# Editing an antibody against a Bacteroides metallohydrolase

The starting design was an antibody Fv set against a mostly helical face of a D-Ala-D-Ala carboxypeptidase family metallohydrolase from Bacteroides. Every structure and binding effect here was computed rather than measured.

Target sequence, possibly a single domain: MKYFTLKELSRSNVAETLGIENTPQGDSVYNLKQLVNNVLDPARAFIGGPITVTSGYRSRELNRIIGGAVASQHCTGHAADITCNAKKIQLLYHYIANYLKFDQLIYYVDRNFIHISYVSHRKNRQQIIVKCSTIHGLL

Starting design: VH: QVQLVQSGAEVKKPGASVKVSCKASGYTITYSLFSWVRQAPGQGLEWMGVINPNGNTNYAQKLQGRVTMTTDTSTSTAYMELRSLRSDDTAVYYCARIILGAMDVWGQGTTVTVSS VL: DIQMTQSPSSLSASVGDRVTITCRASEDISFFLSWYQQKPGKAPKLLIYAADDLQTGVPSRFSGSGSGTDFTLTISSLQPEDFATYYCQQFYSGFTFGQGTKLEIK

Predicted starting complex, target first:
């Protein structure tokens, strides 16, 4: 892990404010390291500058409080939400979609962030979803 | 500063292989996206392929099966090997770092001449 | 494969002239295009990335524009050091280059 730390990937203002534990353990640590090595570090190298992790690992309690899906990949350390400026995020989305191995890539165009997951070489789906309030499914 | 220094000129016969090195200074090569580009005498630039920080590669379709790109973290060096050389592989070979889809730092070039 | 066609293939101009070089993609490449300058015997030098962003250290007389299929590199007031060959490069699918435009002194 070059550009990202486990601390950064488990940081949550909500968890800190409410006193909720949000520490990845066991398989979640391994899964986060795989996500970083295969996706987030390459993405950071491509951008040549900072990428903000807005949500990484979520404990089940934290995920419930923020309204996350029950089966969220954030709860197992497989996923992170990332952002950067709007022009760079478009370039980043394209780079991940066409040049990296991943499980799920969701680009939230109007909200300016990417949800990205990595499971394993064998189980990755290469699933791409673009969510845009103007043109559904055309990107 | 960030620099890419390539290995010296090579003269090869048809059917041989060549391996060109590209040593990075001023940054760690395993955290960079790298490309190889060649230019035949009097011709334009031709993209050969790209190697990701994790070692995954994408090659130009024309070169699939003949090219291998690798990196060595311990020496901060990228490599490009081209096999089954032909006379039309005579070119200057460049390595370049990719940032935001653009090649922002280039090596000085390595001349490879393939002649019988 | 995405083909990149530059126009013109060559041109002659005088110091102080405004010069425009165009690059056309065979399909929509959004803004995923870069421009390079190359002098004889030298490696290419990045000028413009992401269609219109000026690379650090490149003079402000260089500018880029366009999106989709049609892109333009402009030199607002040509200087003696600008005589070179210019290449566009797309990164939408692969990293293919245009055939180049040679800019010569008149």
């Amino acid at each position: 892990m070059k550009y990202f730390t486990l601390k950064e990937l488990s940081r949550s203002n909500v968890a800190e404010t409410l006193g909720i534990e949000n520490t990845p353990q066991g398989d979640s640590v391994y899964n986060l390291k795989q996500l970083v090595n295969n996706v987030l570090d390459p993405a950071r190298a491509f951008i040549g500058g900072p990428i903000t992790v807005t949500s990484g690992y979520r404990s089940r309690e934290l995920n419930r409080i923020i309204g996350g899906a029950v089966a969220s990949q954030h709860c197992t350390g497989h996923a992170a939400d990332i952002t950067c400026n709007a022009k760079k995020i478009q370039l980043l989305y394209h780079y991940i979609a066409n040049y990296l191995k991943f499980d799920q890539l969701i680009y939230y165009v109007d909200r300016n962030f990417i949800h990205i997951s990595y499971v394993s070489h064998r189980k990755n789906r290469q699933q791409i979803i673009v969510k845009c309030s103007t043109i559904h499914g055309l990107l | 500063q960030v620099q890419l220094v390539q290995s010296g000129a090579e003269v090869k016969k048809p059917g041989a292989s060549v391996k060109v090195s590209c040593k990075a200074s001023g940054y760690t090569i395993t955290y960079s996206l790298f490309s190889w580009v060649r230019q035949a005498p009097g011709q334009g630039l031709e993209w050969m392929g790209v190697i990701n920080p994790n070692g995954n590669t994408n090659y130009a379709q024309k070169l699939q099966g003949r090219v291998t790109m690798t990196t060595d973290t311990s020496t901060s060096t990228a490599y490009m090997e081209l096999r089954s050389l032909r006379s039309d592989d005579t070119a200057v070979y460049y390595c370049a770092r990719i940032i935001l889809g653009a090649m922002d730092v280039w090596g000085q070039g390595t001349t490879v001449t393939v002649s019988s | 494969d995405i083909q990149m066609t530059q126009s013109p293939s060559s041109l002659s101009a005088s110091v102080g002239d405004r010069v425009t070089i165009t690059c056309r993609a065979s399909e929509d490449i959004s803004f995923f295009l870069s421009w390079y300058q190359q002098k004889p015997g030298k490696a290419p030098k990045l000028l413009i990335y992401a269609a219109d962003d000026l690379q650090t250290g490149v003079p402000s007389r260089f500018s880029g524009s366009g999106s989709g299929t049609d892109f333009t590199l402009t030199i607002s007031s040509l200087q003696p050091e600008d005589f070179a060959t210019y290449y566009c490069q797309q990164f939408y699918s692969g990293f293919t280059f245009g055939q180049g435009t040679k800019l010569e002194i008149k």

Residues are numbered sequentially along each chain, not by an antibody scheme.

In the starting model, heavy-chain CDR-H3 lay against target Phe46, Ile47 and Gly48, while CDR-H2 met target Pro42, Tyr95 and Tyr99. Light-chain aromatic rings covered target Gln90, Leu91 and His94, and light-chain Asp52 and Asp53 formed salt bridges with target Lys87. Each trial edited the best design so far, called the incumbent.

## Trial 1: Light-chain Phe31→Pro

Light-chain Phe31, in CDR-L1, rested against target Lys87, Gln90 and Leu91. The prediction was that proline weakened binding, and the edit was dropped. Proline reached only target Gln90, probably because its small ring could not span the helix surface as phenylalanine had.

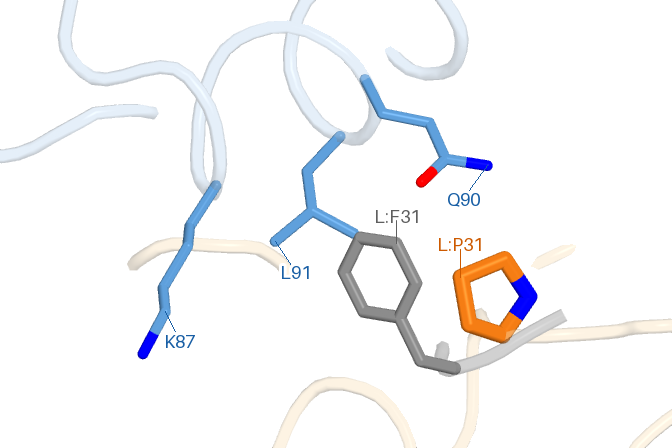
Light-chain Phe31→Pro beside target Lys87, Gln90 and Leu91, with the old side chain gray, the new one orange and target residues blue. Only one of the repeated predictions is pictured each time, with dashes for its possible hydrogen bonds; the discussion ignores those that don't recur across predictions.

## Trial 2: Light-chain Tyr92→Trp

In CDR-L3, light-chain Tyr92 leaned on target His94 and hydrogen-bonded to it through its own backbone. Predicted affinity stayed about the same, so the incumbent remained. Tryptophan kept both interactions, and its larger ring found no new partner.

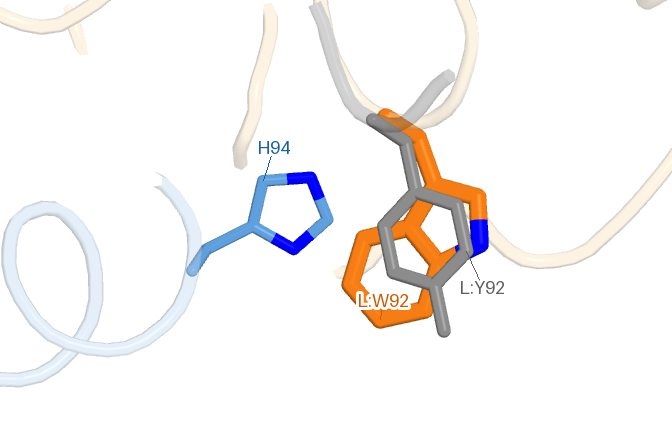
Light-chain Tyr92→Trp beside target His94.

## Trial 3: Heavy-chain Ile99→Arg and light-chain Tyr92→Met

Heavy-chain Ile99, in CDR-H3, touched target Gly48, while light-chain Tyr92 lay against target His94. Set against the incumbent, this variant was superior in predicted binding, and both edits were carried forward.

Arginine stayed against target Gly48 and added a hydrogen bond to the backbone of target Ala45. Methionine kept the backbone bond to target His94 but gave up the packing. Elsewhere, heavy-chain Tyr31 met target Pro42, while heavy-chain Asn58 left target Tyr99 and light-chain Phe91 left target Phe46. Arginine's long reach to a backbone carbonyl plausibly helped, though neither edit was tested alone.

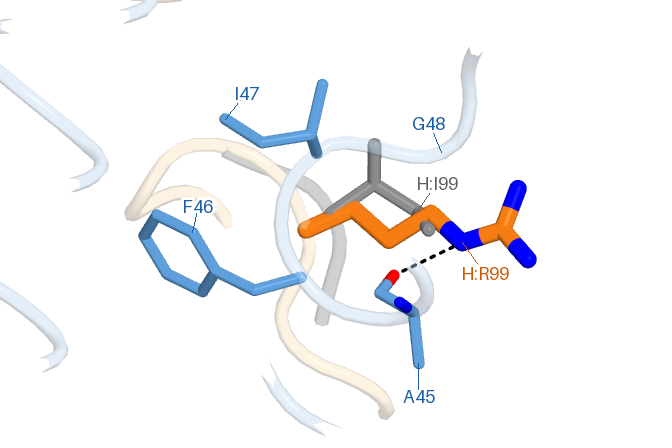
Heavy-chain Ile99→Arg with target Ala45, Phe46, Ile47 and Gly48.

## Trial 4: Heavy-chain Gly101→Leu and light-chain Asp52→Asn

Heavy-chain Gly101, in CDR-H3, grazed target Phe46, and light-chain Asp52, in CDR-L2, paired with target Lys87. With both edits present, the modelled hold loosened sharply, and neither was kept.

The variant could not be placed reliably, leaving its contacts unknown. Leucine may have crowded a tight spot, and neutral asparagine could not have preserved the salt bridge.

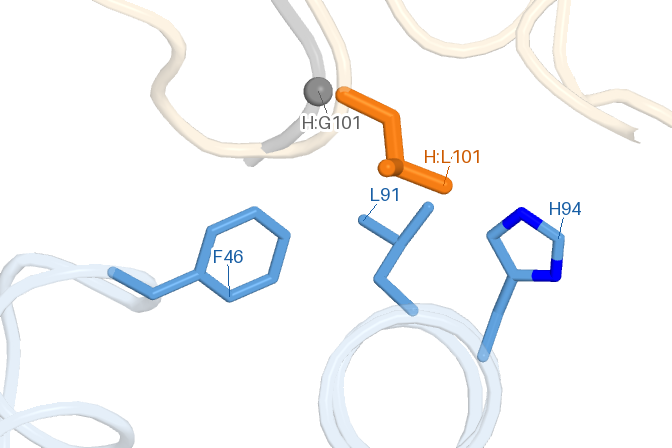
Heavy-chain Gly101→Leu near target Phe46, Leu91 and His94.

## Trial 5: Heavy-chain Tyr31→Trp and Leu100→Trp

Heavy-chain Tyr31, in CDR-H1, touched target Lys2, Asp41 and Pro42. Heavy-chain Leu100, in CDR-H3, nestled among target Ile47, Lys88 and Leu91 and shared a backbone hydrogen bond with target Phe46. The pair went down as a large predicted regression and was discarded.

No trustworthy complex emerged. Either tryptophan might have been too bulky for its site, but their effects could not be separated.

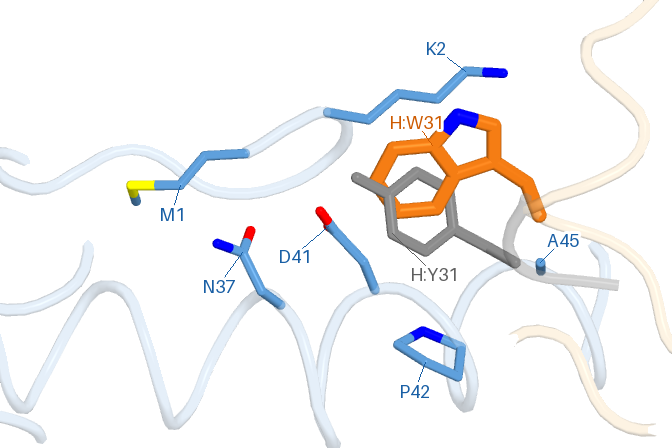
Heavy-chain Tyr31→Trp near target Lys2, Asn37, Asp41 and Pro42.

## Trial 6: Heavy-chain Asn54→Gln

Heavy-chain Asn54, in CDR-H2, only brushed target Lys101. Glutamine was expected to strengthen binding, and this variant became the incumbent.

The new side chain hydrogen-bonded to the backbones of target Asn38 and Lys101 and packed against target Leu100 and Lys101. Heavy-chain Asn52, Asn56 and Asn58 also gained contact with target Leu100, Lys101 and Tyr99, respectively, although heavy-chain Tyr31 left target Pro42. One extra methylene apparently brought the same amide chemistry within reach of the target's backbone.

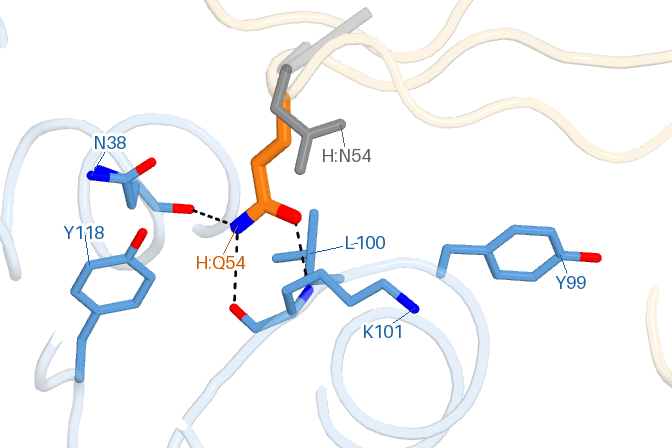
Heavy-chain Asn54→Gln with target Asn38, Tyr99, Leu100, Lys101 and Tyr118.

## Trial 7: Heavy-chain Asn56→Asp

Heavy-chain Asn56, also in CDR-H2, now lay against target Lys101. Computed affinity hardly moved, and asparagine stayed. Aspartate only skimmed that lysine, while heavy-chain Tyr31 regained target Pro42. No salt bridge formed, which may be why the complementary charge brought no benefit.

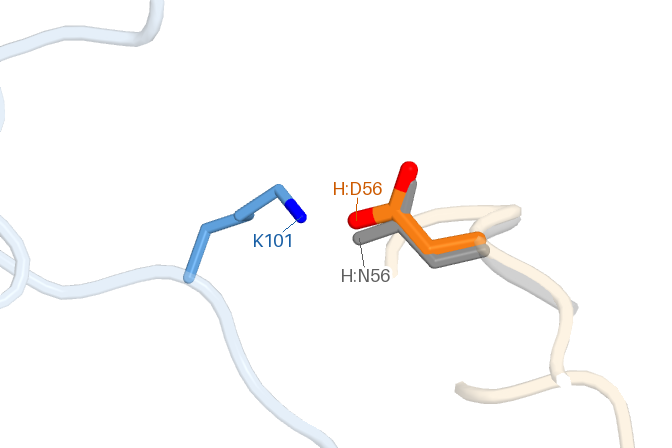
Heavy-chain Asn56→Asp beside target Lys101.

## Trial 8: Heavy-chain Tyr31→Leu and Leu100→Pro

Heavy-chain Tyr31 touched target Lys2 and Asp41, while heavy-chain Leu100 still made its backbone bond to target Phe46. Compared with the incumbent, the variant was far inferior in modelled binding and was set aside.

The new leucine met target Asp41, Pro42 and Ala45. Proline touched target Phe46 but lost the hydrogen bond and the packing against target Ile47, Lys88 and Leu91, and several other contacts shifted. Proline lacks a backbone NH and restricts loop shape, making it a plausible culprit, though the other edit may have contributed.

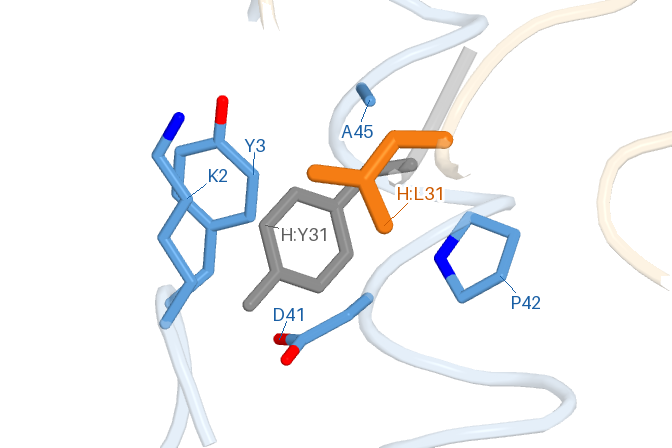
Heavy-chain Tyr31→Leu near target Lys2, Asp41, Pro42 and Ala45.

## Trial 9: Heavy-chain Asn52→Thr and Leu100→Ala

Heavy-chain Asn52, in CDR-H2, bonded to the backbone of target Tyr99 and touched target Leu100. The heavy chain's own Leu100 engaged target Phe46, Ile47, Lys88 and Leu91. With these edits in place, the predicted grip held about steady, and the incumbent stood.

Threonine packed against target Tyr99 without the hydrogen bond. Alanine lost leucine's packing but preserved the backbone bond to target Phe46, suggesting that this bond mattered more than the side chain. However, new hydrogen bonds from heavy-chain Tyr31 to target Asn37 and Asp41 may have offset a loss.

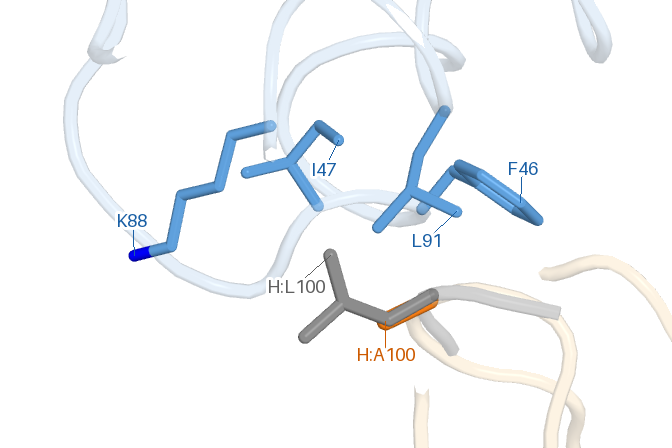
Heavy-chain Leu100→Ala with target Phe46, Ile47, Lys88 and Leu91.

## Trial 10: Heavy-chain Tyr31→Lys and Gly101→Ile

Heavy-chain Tyr31 rested on target Lys2 and Asp41, and heavy-chain Gly101 just reached target Phe46. The result was a steep predicted step backward, so both edits were dropped.

The binding arrangement was too uncertain to read. As in trial 4, a bulky replacement for glycine may have distorted CDR-H3, though exchanging tyrosine's ring for a positive charge could also have hurt.

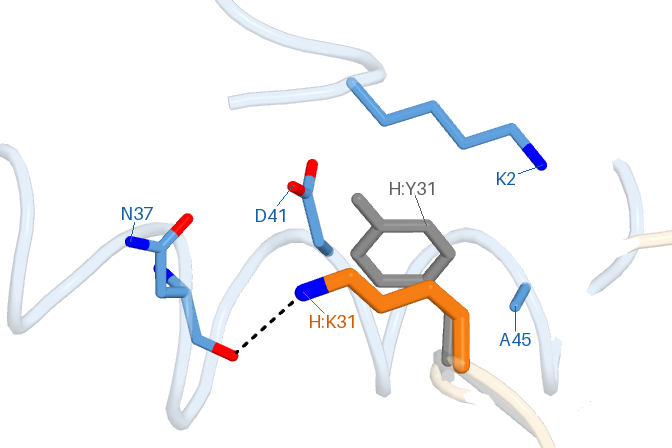
Heavy-chain Tyr31→Lys near target Lys2, Asn37, Asp41 and Ala45.

## Trial 11: Light-chain Ser30→Asn

Light-chain Ser30, in CDR-L1, had no consistent partner on the target. The edit was predicted to leave binding essentially unchanged and was not adopted. Asparagine merely grazed target Gln90, probably too lightly to matter.

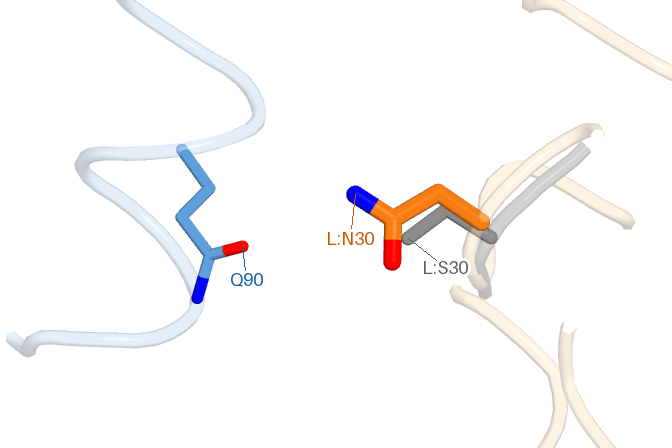
Light-chain Ser30→Asn near target Gln90.

## Trial 12: Heavy-chain Val50→Ala and Asn58→Tyr

Both of these heavy-chain CDR-H2 residues lay against target Tyr99. Predicted affinity remained roughly level, leaving the incumbent in place.

Alanine lost its contact, while the new tyrosine packed against target Tyr99 and hydrogen-bonded to its backbone. Light-chain Phe91 reached that residue too. Gains and losses around the same ring may have cancelled.

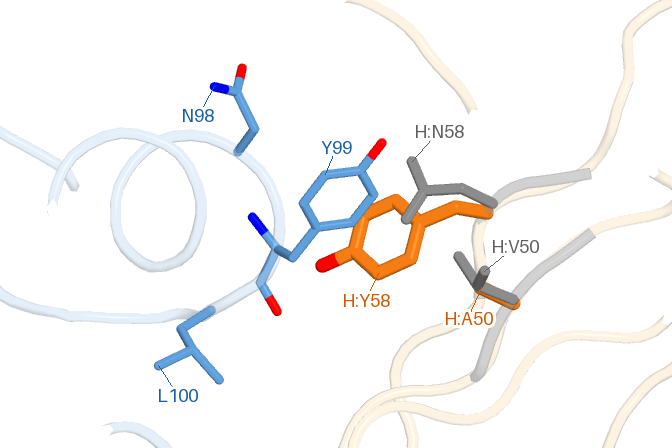
Heavy-chain Asn58→Tyr and Val50→Ala with target Asn98, Tyr99 and Leu100.

## Trial 13: Heavy-chain Thr28→Tyr and light-chain Phe91→Tyr

Heavy-chain Thr28, in CDR-H1, brushed target Lys2. Light-chain Phe91, in CDR-L3, sat against target Phe46, Leu91 and His94 in the incumbent. Modelled binding for the variant proved far inferior, and it was discarded.

Heavy-chain Tyr28 remained peripheral. Light-chain Tyr91 kept target Leu91 and its backbone bond to target His94, but stopped packing against target Phe46 and His94. An added hydroxyl may have been unwelcome in that largely nonpolar patch, although the edit was not isolated.

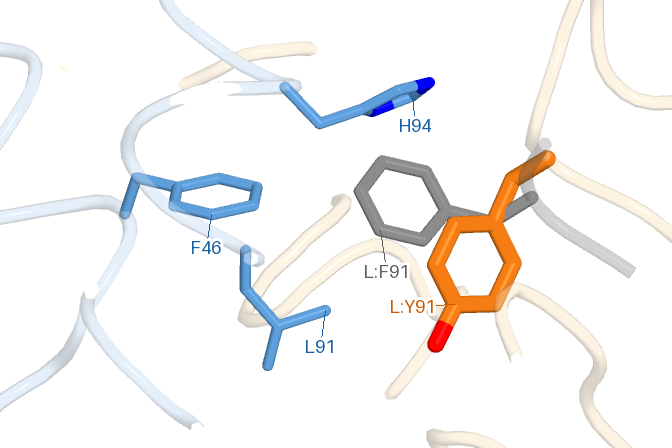
Light-chain Phe91→Tyr with target Phe46, Leu91 and His94.

## Trial 14: Heavy-chain Gly101→Leu and light-chain Ala50→Glu

Heavy-chain Gly101 skimmed target Phe46, while the backbone of light-chain Ala50, in CDR-L2, hydrogen-bonded to target Lys87. Given both edits, the computed hold slackened greatly, and neither survived.

There was no dependable structure to inspect. Replacing glycine again coincided with a large loss, pointing to limited room or a need for its flexibility. Glutamate might also have been repelled by the nearby light-chain aspartates.

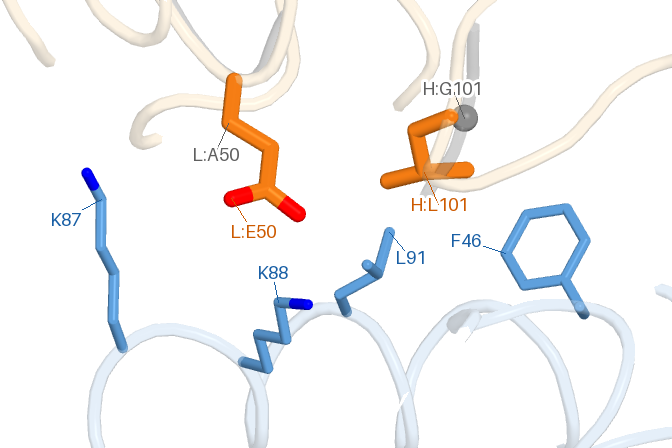
Heavy-chain Gly101→Leu and light-chain Ala50→Glu near target Phe46, Lys87, Lys88 and Leu91.

## Trial 15: Heavy-chain Gly101→Lys and light-chain Phe31→Asp

Heavy-chain Gly101 lay at the edge of target Phe46, and light-chain Phe31 covered target Lys87, Gln90 and Leu91. This pair registered as a major regression in predicted binding and was rejected.

The variant's placement was uncertain, so contacts could not explain the loss. Both edits put charge near nonpolar target residues, and one removed a ring that had seemed useful in trial 1.

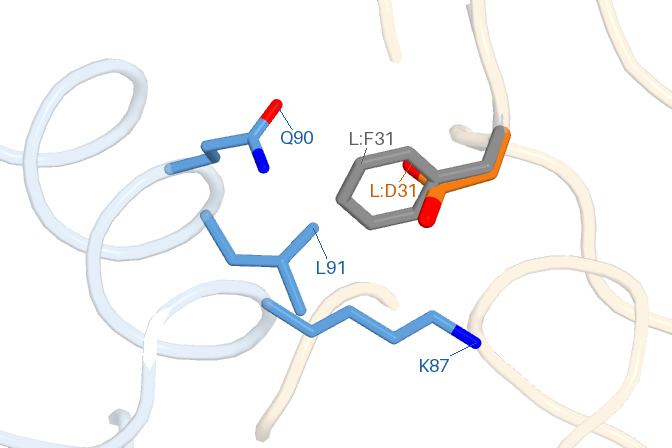
Light-chain Phe31→Asp, laid onto the earlier design's pose, with target Lys87, Gln90 and Leu91.

## Trial 16: Light-chain Phe32→Leu

Light-chain Phe32, in CDR-L1, touched target Leu91 and His94. Leucine was expected to leave binding much as it was, and phenylalanine stayed. The smaller side chain kept only target His94, suggesting that an aromatic ring was not essential here.

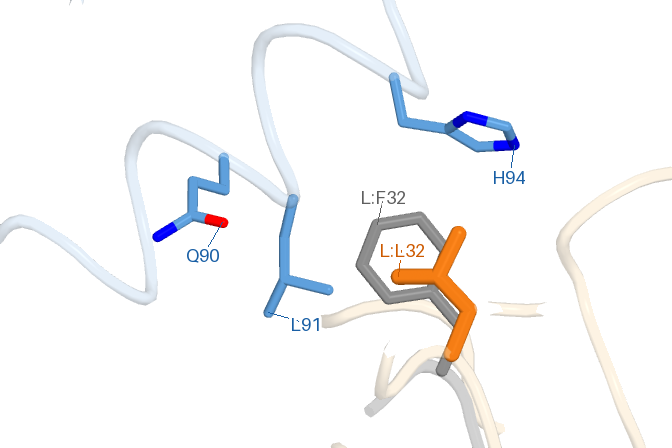
Light-chain Phe32→Leu beside target Gln90, Leu91 and His94.

## Trial 17: Heavy-chain Ile98→Trp

Heavy-chain Ile98, in CDR-H3, made only glancing contact with target Phe46. Predicted affinity fell steeply, and the edit was dropped.

Tryptophan found no lasting target contact. In CDR-H2, heavy-chain Asn52 shifted its packing from target Leu100 to target Tyr99, and heavy-chain Asn58 left that tyrosine. These changes did not readily explain so large a loss, but the bulky ring may have disturbed the antibody's own loop packing.

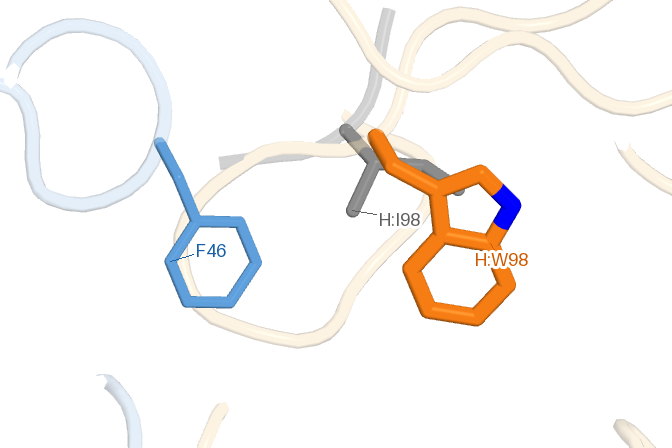
Heavy-chain Ile98→Trp near target Phe46.

## The final design

The best design came from trial 6 and carried heavy-chain Asn54→Gln, heavy-chain Ile99→Arg and light-chain Tyr92→Met. Its predicted binding was far better than that of the start, and its interface was modelled with confidence.

Final design: VH: QVQLVQSGAEVKKPGASVKVSCKASGYTITYSLFSWVRQAPGQGLEWMGVINPQGNTNYAQKLQGRVTMTTDTSTSTAYMELRSLRSDDTAVYYCARIRLGAMDVWGQGTTVTVSS VL: DIQMTQSPSSLSASVGDRVTITCRASEDISFFLSWYQQKPGKAPKLLIYAADDLQTGVPSRFSGSGSGTDFTLTISSLQPEDFATYYCQQFMSGFTFGQGTKLEIK

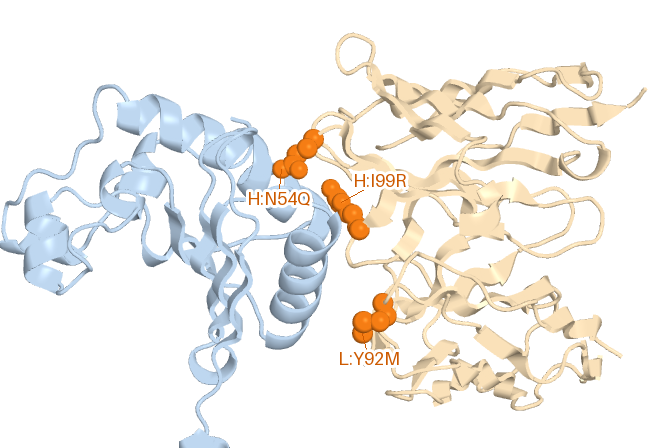
The final complex, with the target pale blue, the binder pale orange and side chains that differ from the start as orange spheres.

## What this target wants from a binder

The predictions favored polar side chains long enough to reach the target's backbone. Heavy-chain Gln54, bonding to target Asn38 and Lys101, was the clearest case. Heavy-chain Arg99 reached target Ala45 similarly, though it shared its gain with light-chain Met92.

They also favored nonpolar cover around target Leu91, with phenylalanine at light-chain positions 31 and 91. The best design retained the backbone bond from heavy-chain position 100 to target Phe46, the acidic light-chain Asp52 and Asp53 beside target Lys87, and packing around target Tyr99 from heavy-chain Val50 and Asn58 and light-chain Phe95. Light-chain positions 30, 32 and 92 and heavy-chain position 56 tolerated the substitutions tried.

The clearest things to avoid were proline at light-chain position 31 and tryptophan at heavy-chain position 98. Paired edits also argued, less directly, against a hydroxyl on light-chain Phe91, proline or tryptophan at heavy-chain position 100, and replacing heavy-chain Tyr31. Every variant with a large side chain in place of heavy-chain Gly101 was predicted to bind far worse, so glycine remained the safest choice there.